Editing an antibody Fv against peptide chain release factor 2

The target, from Sphingobacteriales peptide chain release factor 2: MTYKEQYLYLKQKTADSYNLWIKAQNQLASDEDGFLNEQLWDNLEFSASDLQKSQNEFNKFCSIIRKGKFSAHDILGEQQACA

The starting Fv, numbered sequentially along each chain: VH: QVQLVQSGAEVKKPGSSVKVSCKASGGTISGFGISWVRQAPGQGLEWMGWIYPLLGETNYAQKFQGRVIITADESSNTAYMELNSLKSEDTAVYYCAKLGILFDPKKGTLTIEGIKIWGQGTMVTVSS VL: DIVLTQTPLSLPVSLGDQASISCRSSQSLLNSNGYTLLHWYLQKPGQSPKLLIYKVSKRLSGVPDRFSGSGSGTDFTLKISRVEAEDLGVYFCSQSDESNTITFGAGTKLELK

The two are predicted to dock like this:
Amino acid sequence: MTYKEQYLYLKQKTADSYNLWIKAQNQLASDEDGFLNEQLWDNLEFSASDLQKSQNEFNKFCSIIRKGKFSAHDILGEQQACA
Amino acid sequence: QVQLVQSGAEVKKPGSSVKVSCKASGGTISGFGISWVRQAPGQGLEWMGWIYPLLGETNYAQKFQGRVIITADESSNTAYMELNSLKSEDTAVYYCAKLGILFDPKKGTLTIEGIKIWGQGTMVTVSS
Amino acid sequence: DIVLTQTPLSLPVSLGDQASISCRSSQSLLNSNGYTLLHWYLQKPGQSPKLLIYKVSKRLSGVPDRFSGSGSGTDFTLKISRVEAEDLGVYFCSQSDESNTITFGAGTKLELK
């Protein structure tokens, strides 16, 4: 897997985790008694934890790009997202 | 079921600092907010601040601005509250507590729904 | 800062009595989303507080129906229809506002005569 392929994979994984977290937010917020619904809170909190893991993984990869001796061609299109 | 277990009682001298820990189990600390609330002997509850580790957001009560630092360490699943420049008036039981927090992506704002679960409390005594 | 004023500060009762506790806020607690984040906690002697009622009137699972919350705007009430020994302790109201700050009332001690 190239560094560009790994970047796109981690970016998409993080985006998917964010969307699941937002979906959990919306489900809880739209429920009249959402605060009492422990399943909705558990789902939200799990998705938040999963998002944290995905973001940490992506940030580690971006740190490698900034420190590493990667081809400028492989990185230039992605520098803004790793900022 | 999230449980919050706090570090043990401390006796401190005026002018020193204290750092109380709050270890979560049954859930990952990045998944929820942690609030700190204190209670002086025979007194009511006083909110100090909160942290939402997922977003790195903190909010401190104005009374404690500049003296309190609230942090979280995801690798140890532990939140911390550090209170500096201690005075005798800071003698209290210090609680950590789990917050329900919602995020509205359209407004970009958080909503603090309320405190759900409390730790057992940590007595901090400040005396000469 | 929103101030929550509880009355009475001490409420002596006999078991089986009705009890009523007031919480008044210095400004309306109805937020821009149409919610009122006014909650009630019970702190039994030597224990941490526990959430009892959220959003004015919603009882948590396991809270007996002898507890009821009501109110709107600036005036809120917690009622206990028949006090039992396990209900003794200090009751706090709390709110969270649009600035995401939390405040508590001073507490009402429910105690035996």

All structures and effects on binding were computed, and none was tested by experiment.

Mutant 1. VH F32G with VL K58R was predicted to impair binding relative to the start, which remained the running best. Arginine kept the salt bridge to target D33 and added another to E32. Glycine, however, gave up the ring that had rested on target E45, and VH S30 lost target Q52. The lost packing may have outweighed the new charge pairing.

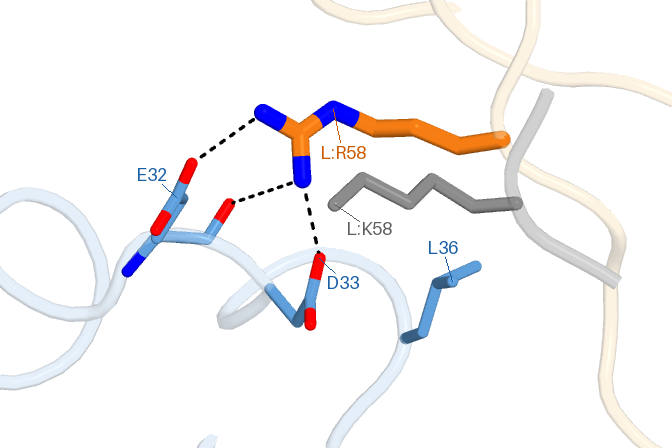
VL K58R near target E32, D33 and L36, with the old side chain gray, the new one orange and target residues blue. Each close-up shows one of several predicted models, with close polar atoms joined by dashes; the text follows the consensus of the predictions, so the two can differ.

Mutant 2. In simulations of the complex, the variant carrying VH E113L and VL N33D was predicted to bind about as favorably as the running best and was not kept. Glutamate had touched target F35 and W41, while leucine reached only F35, and VH L102 also slipped off W41. Any benefit of a nonpolar group beside these rings may have been cancelled by poorer fit. VL position 33 had no lasting contact either way.

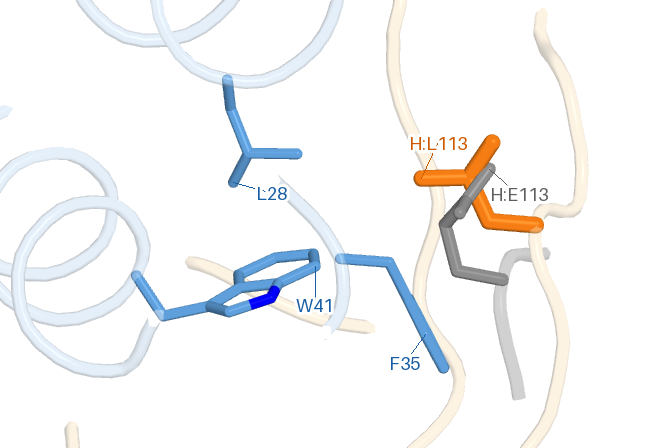
VH E113L near target L28, F35 and W41.

Mutant 3. VH G100R with VL Y54L was flagged by the predictions as probably tighter, and both edits were carried forward. Where glycine had only grazed target W41, arginine lay against it and formed salt bridges with target E38 and E45. Its long stem and positive tip suit an aromatic ring flanked by acids, a plausible source of the gain, though it was not tested alone. In the VL framework, leucine kept target F35 but let go of L36.

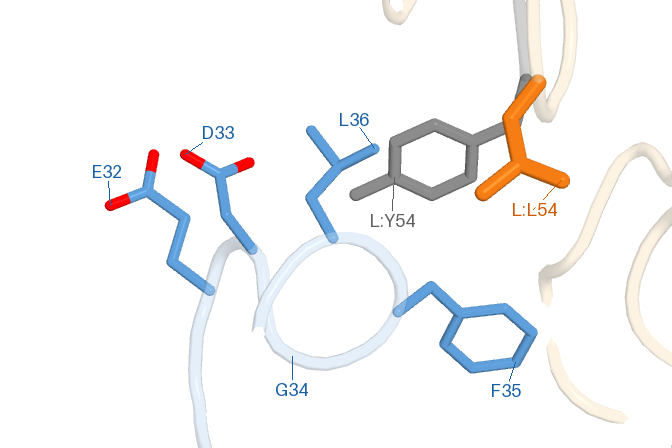
VL Y54L near target D33, F35 and L36.

Mutant 4. VH P53Y with VH F103Y was predicted to improve binding, and this mutant became the running best. In CDR-H2, tyrosine settled against target Q52, which proline had scarcely reached. In CDR-H3, Y103 preserved the packing on target W21 and I22 and the backbone hydrogen bond to Q25. The visible gain lay at VH position 53, but either edit could have contributed.

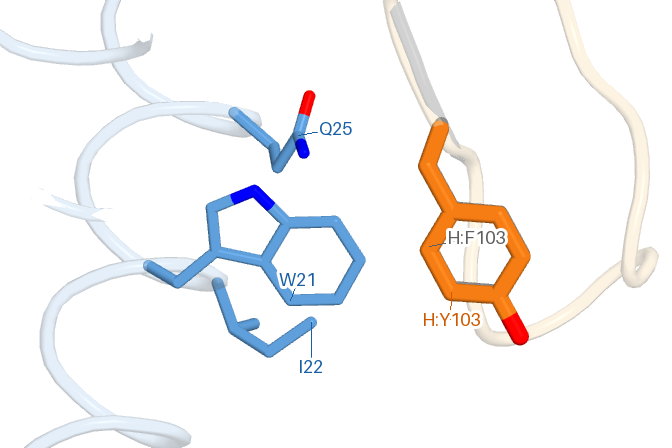
VH F103Y near target W21, I22 and Q25.

Mutant 5. With VH L54G, VH L102K and VL K58G, the Fv was computed to bind far less favorably than the running best and was discarded. VH L54 had nestled among target W21, A48, L51 and Q52, a patch that glycine all but abandoned. Lysine at VH 102 retained target L28 but lost Q25, A29 and F35, and the VL edit removed the salt bridge to target D33. Each loss could have been costly.

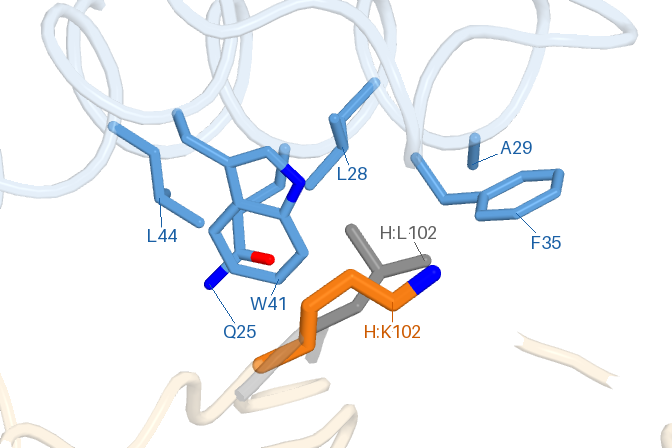
VH L102K near target Q25, L28, A29 and F35.

Mutant 6. VH G31Y with VL K58M came out of the predictions as probably much looser, leaving the running best unchanged. Tyrosine turned a marginal CDR-H1 contact into packing on target A48 and S49, with a hydrogen bond to S49. Yet VH Y53 lost target Q52 and VH L54 lost target L51, suggesting that the ring crowded its neighbors. Methionine stayed against target D33 and L36 but could not form a salt bridge.

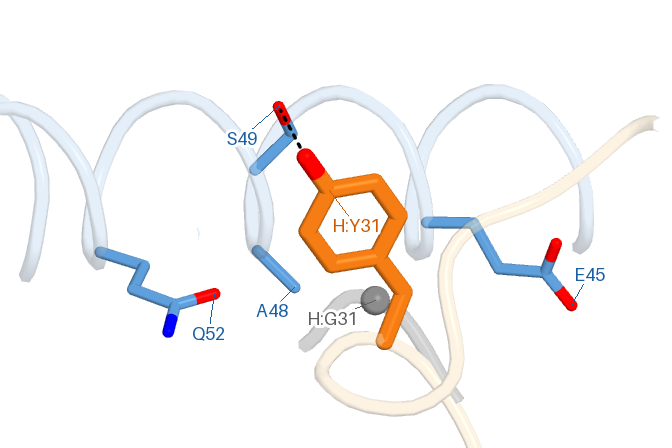
VH G31Y near target E45, A48, S49 and Q52.

Mutant 7. VH I101Y with VL K58M was expected to impair binding severely, and neither edit was kept. Tyrosine, like isoleucine, only brushed target W41 and L44. The clearest change was again the missing salt bridge to target D33. This pointed to a need for positive charge at VL 58, although that charge was never removed on its own.

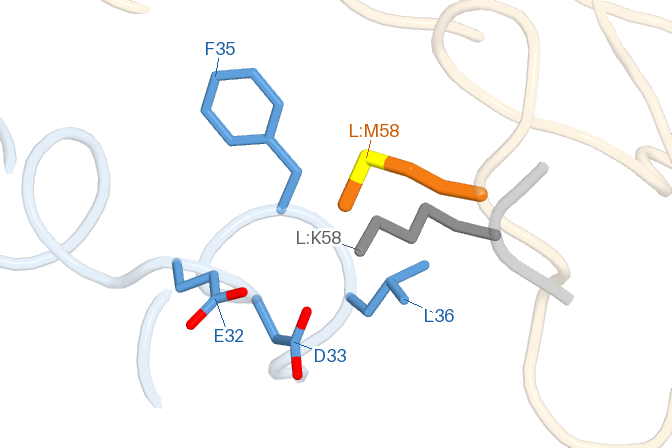
VL K58M near target E32, D33 and L36.

Mutant 8. In simulations, the variant combining VH T28S, VH E113I and VL S99D was predicted to bind more favorably and became the running best. Isoleucine touched both target F35 and W41, unlike the leucine of mutant 2. VH L102 traded target A29 for W41, and VH L55 regained target W21. A branched nonpolar side chain may suit F35 and W41 better than an acid does. The other edited positions had little or no target contact, though their influence could not be excluded.

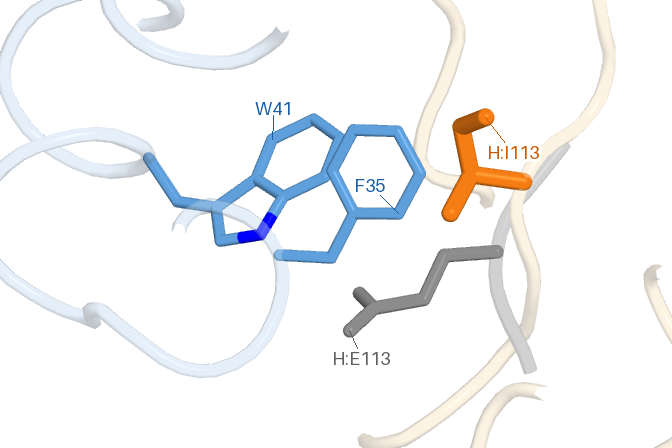
VH E113I near target F35 and W41.

Mutant 9. VH L54P, VH I101M and VL R59K together were flagged by the predictions as probably looser and were dropped. Proline kept target A48 and made a backbone hydrogen bond to Q52, but lost leucine's reach to target W21 and L51. Because the other two positions remained peripheral, reduced hydrophobic coverage seemed the likeliest explanation.

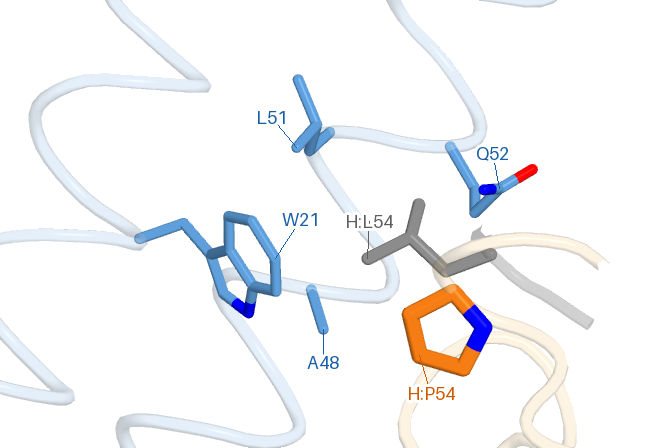
VH L54P near target W21, A48, L51 and Q52.

Mutant 10. VH S28R with VH G31R was predicted to weaken binding, so the running best stood. VH R28 found no stable partner, and VH R31 leaned on target E45 and S49 without forming a salt bridge. Meanwhile, VH F32 lost target E45 and VH Y53 lost target Q52. As in mutant 6, a large replacement for this glycine appeared to disturb existing packing.

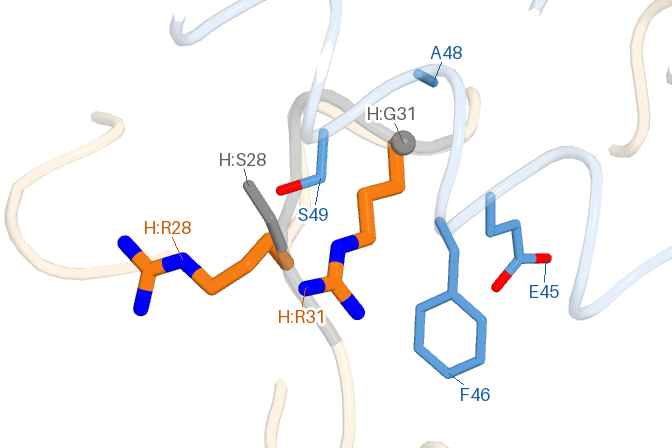
VH G31R and S28R near target E45, F46, A48 and S49.

Mutant 11. With VH S30T, Y52N and Y103L, the Fv was computed to bind far less favorably and was set aside. Leucine kept target W21 and the backbone bond to Q25 but missed I22. Asparagine lost tyrosine's faint contacts with target W21 and A48, and VH L55 also left W21. Threonine's new hydrogen bond to target S49 apparently could not make up for the thinner packing.

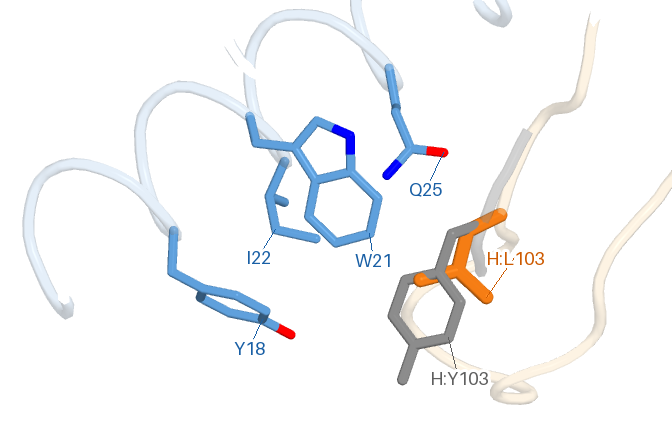
VH Y103L near target Y18, W21, I22 and Q25.

Mutant 12. VH S30L with VH Y103H registered in the predictions as probably looser and was not retained. Leucine added target S49 to the existing contact with Q52. Histidine held target W21 and Q25 but lost I22, and VH L55 again parted from W21. The echo of mutant 11 suggested that spanning W21 and I22 took a larger ring at VH 103.

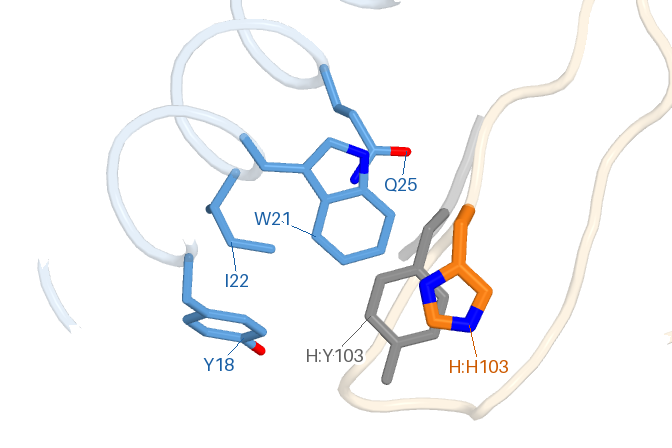
VH Y103H near target Y18, W21, I22 and Q25.

Mutant 13. VH Y53T, Y103F and K116R together were expected to impair binding and were not carried forward. Threonine replaced ring packing on target Q52 with hydrogen bonds. Phenylalanine kept the contacts of VH Y103, and arginine kept lysine's salt bridge to target E38. Hydrogen bonds must compete with water and may have been worth less than the ring, but the contacts did not settle the cause.

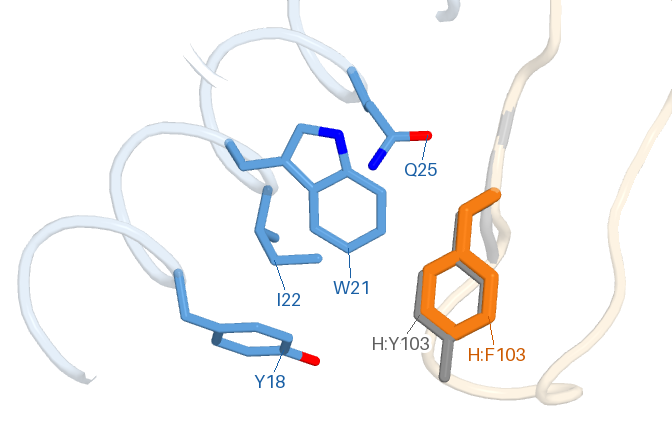
VH Y103F near target Y18, W21, I22 and Q25.

Mutant 14. In simulations, the VH F32Y, Y53F and R100S variant was predicted to bind less favorably than the running best, which stayed in place. The aromatic swaps preserved their respective contacts with target E45 and Q52. Serine still touched target W41 but lost the salt bridges to E38 and E45, supporting the inference that arginine's charge mattered.

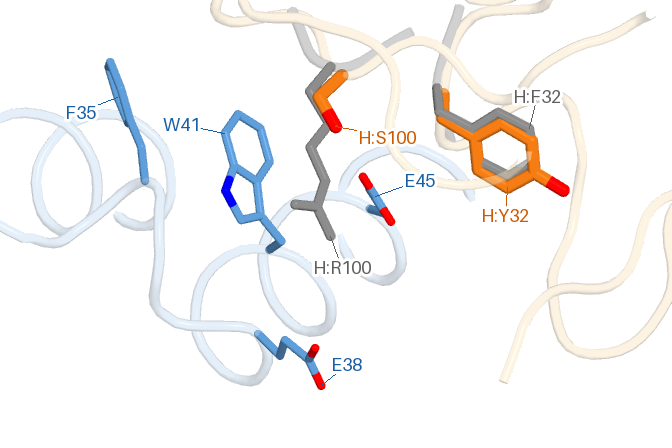
VH R100S and F32Y near target E38, W41 and E45.

Mutant 15. VH S30L with VH L54I was flagged by the predictions as probably looser and was discarded. VH L30 extended from target Q52 to S49 and K53, and VH I54 touched the same target residues as leucine had. Only the contact between VH L55 and target W21 disappeared, so the contacts explained little. That contact had also vanished in mutant 12, which shared S30L.

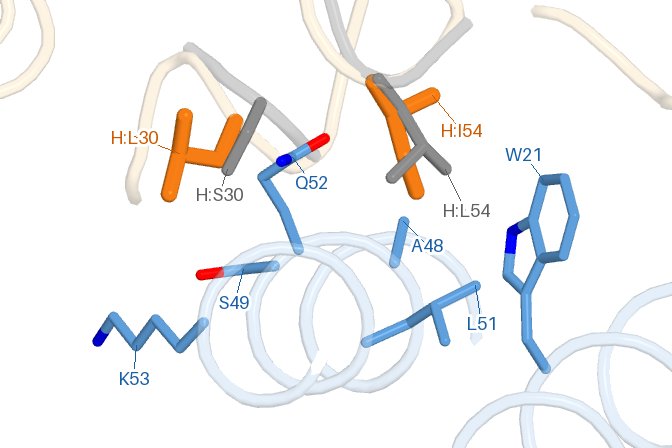
VH L54I and S30L near target W21, S49, L51, Q52 and K53.

Mutant 16. VH Y52R, VH L54F and VL L60F were predicted to impair binding greatly, and none was kept. Arginine made no lasting contact, while VH F54 held target W21, L51 and Q52 but lost A48. VH L55 left target W21, and VH E74 lost its hydrogen bond to target N56. The ring may have fitted leucine's site poorly. VL F60 simply maintained contact with target L36.

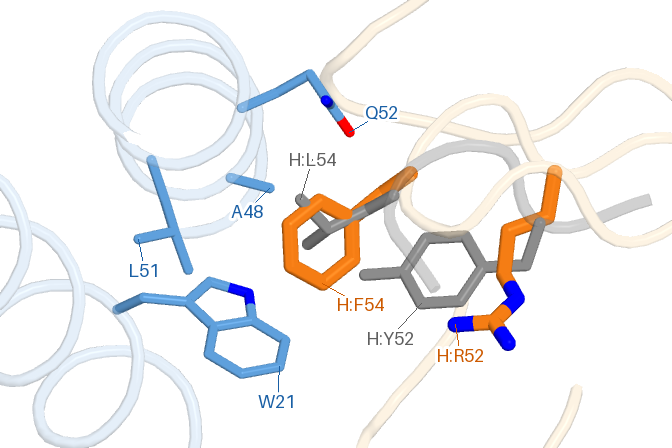
VH L54F and Y52R near target W21, A48, L51 and Q52.

Mutant 17. With VH L55S, VH R100V and VL L54I, computed binding was far less favorable, and the running best was retained. Valine, like serine earlier, touched target W41 but could not pair with E38 or E45. VH S55 lost target W21. VL L54 had by now been resting on both target F35 and L36, whereas isoleucine only skimmed L36. Losing charge pairing and hydrophobic packing together may explain the large drop.

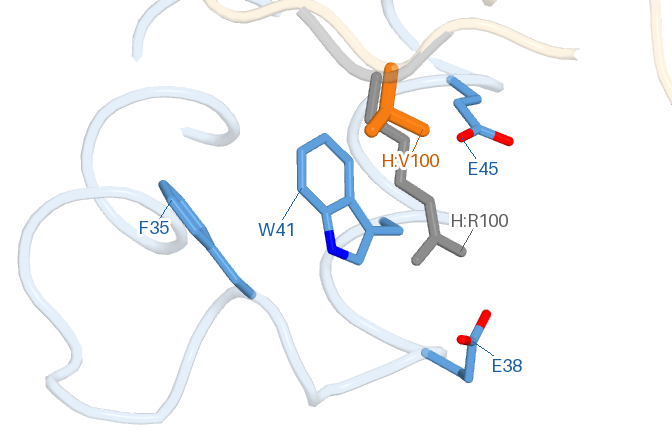
VH R100V near target F35, E38, W41 and E45.

Mutant 18. VH S30K with VH K98Q emerged from the predictions as probably looser and was dropped. Lysine at VH 30 kept target Q52 and added S49, while glutamine reduced the salt bridge with target E45 to a hydrogen bond. A neutral partner may have served that acid less well, although every mutant with a larger residue at VH 30 had also fallen behind.

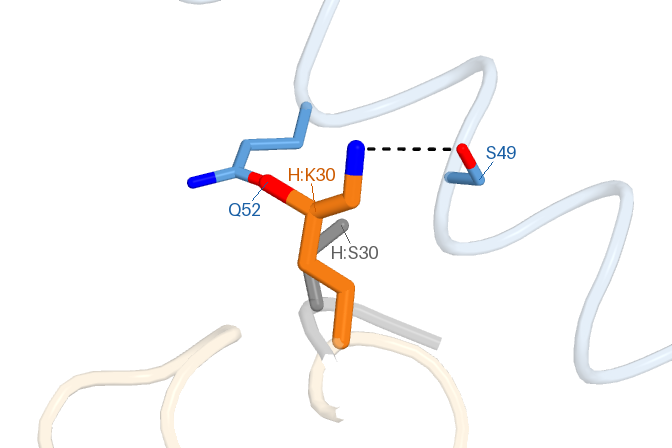
VH S30K near target S49 and Q52.

The overall best was mutant 8, carrying VH T28S, P53Y, G100R, F103Y and E113I with VL Y54L and S99D. It was predicted to bind far better than the start, and its interface was modeled with confidence.

Its sequence: VH: QVQLVQSGAEVKKPGSSVKVSCKASGGSISGFGISWVRQAPGQGLEWMGWIYYLLGETNYAQKFQGRVIITADESSNTAYMELNSLKSEDTAVYYCAKLRILYDPKKGTLTIIGIKIWGQGTMVTVSS VL: DIVLTQTPLSLPVSLGDQASISCRSSQSLLNSNGYTLLHWYLQKPGQSPKLLILKVSKRLSGVPDRFSGSGSGTDFTLKISRVEAEDLGVYFCSQSDEDNTITFGAGTKLELK

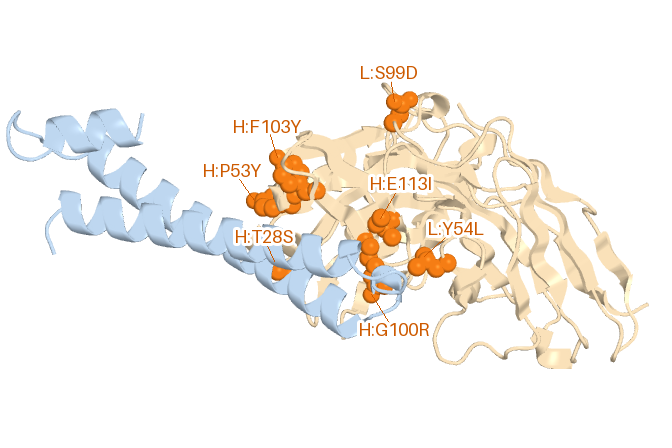
The whole final complex, with the target pale blue, the binder pale orange and side chains that differ from the start as orange spheres.

Against this target, the predictions favored positive side chains facing two acidic patches. VH K98, R100 and K116 served target E38 and E45, and VL K58 paired with target E32 and D33.

They also favored closely fitted hydrophobic groups. Leucine at VH 54 covered target W21, A48, L51 and Q52, with VH L55 alongside on W21. A large aromatic ring at VH 103 spanned target W21 and I22, and tyrosine at VH 53 rested on target Q52. VH L102 and I113 covered target F35 and W41, while VL L54 and L60 supplied nonpolar contact around target L36.

The predictions argued against neutralizing VH 98, VH 100 or VL 58, reshaping VH L54, shrinking the residues at VH 32, 53 or 103, and adding bulk at VH 30 or 31. Since edits always came in groups, these preferences remain inferences, but new contacts seldom paid off when established salt bridges or packing around target W21 were lost.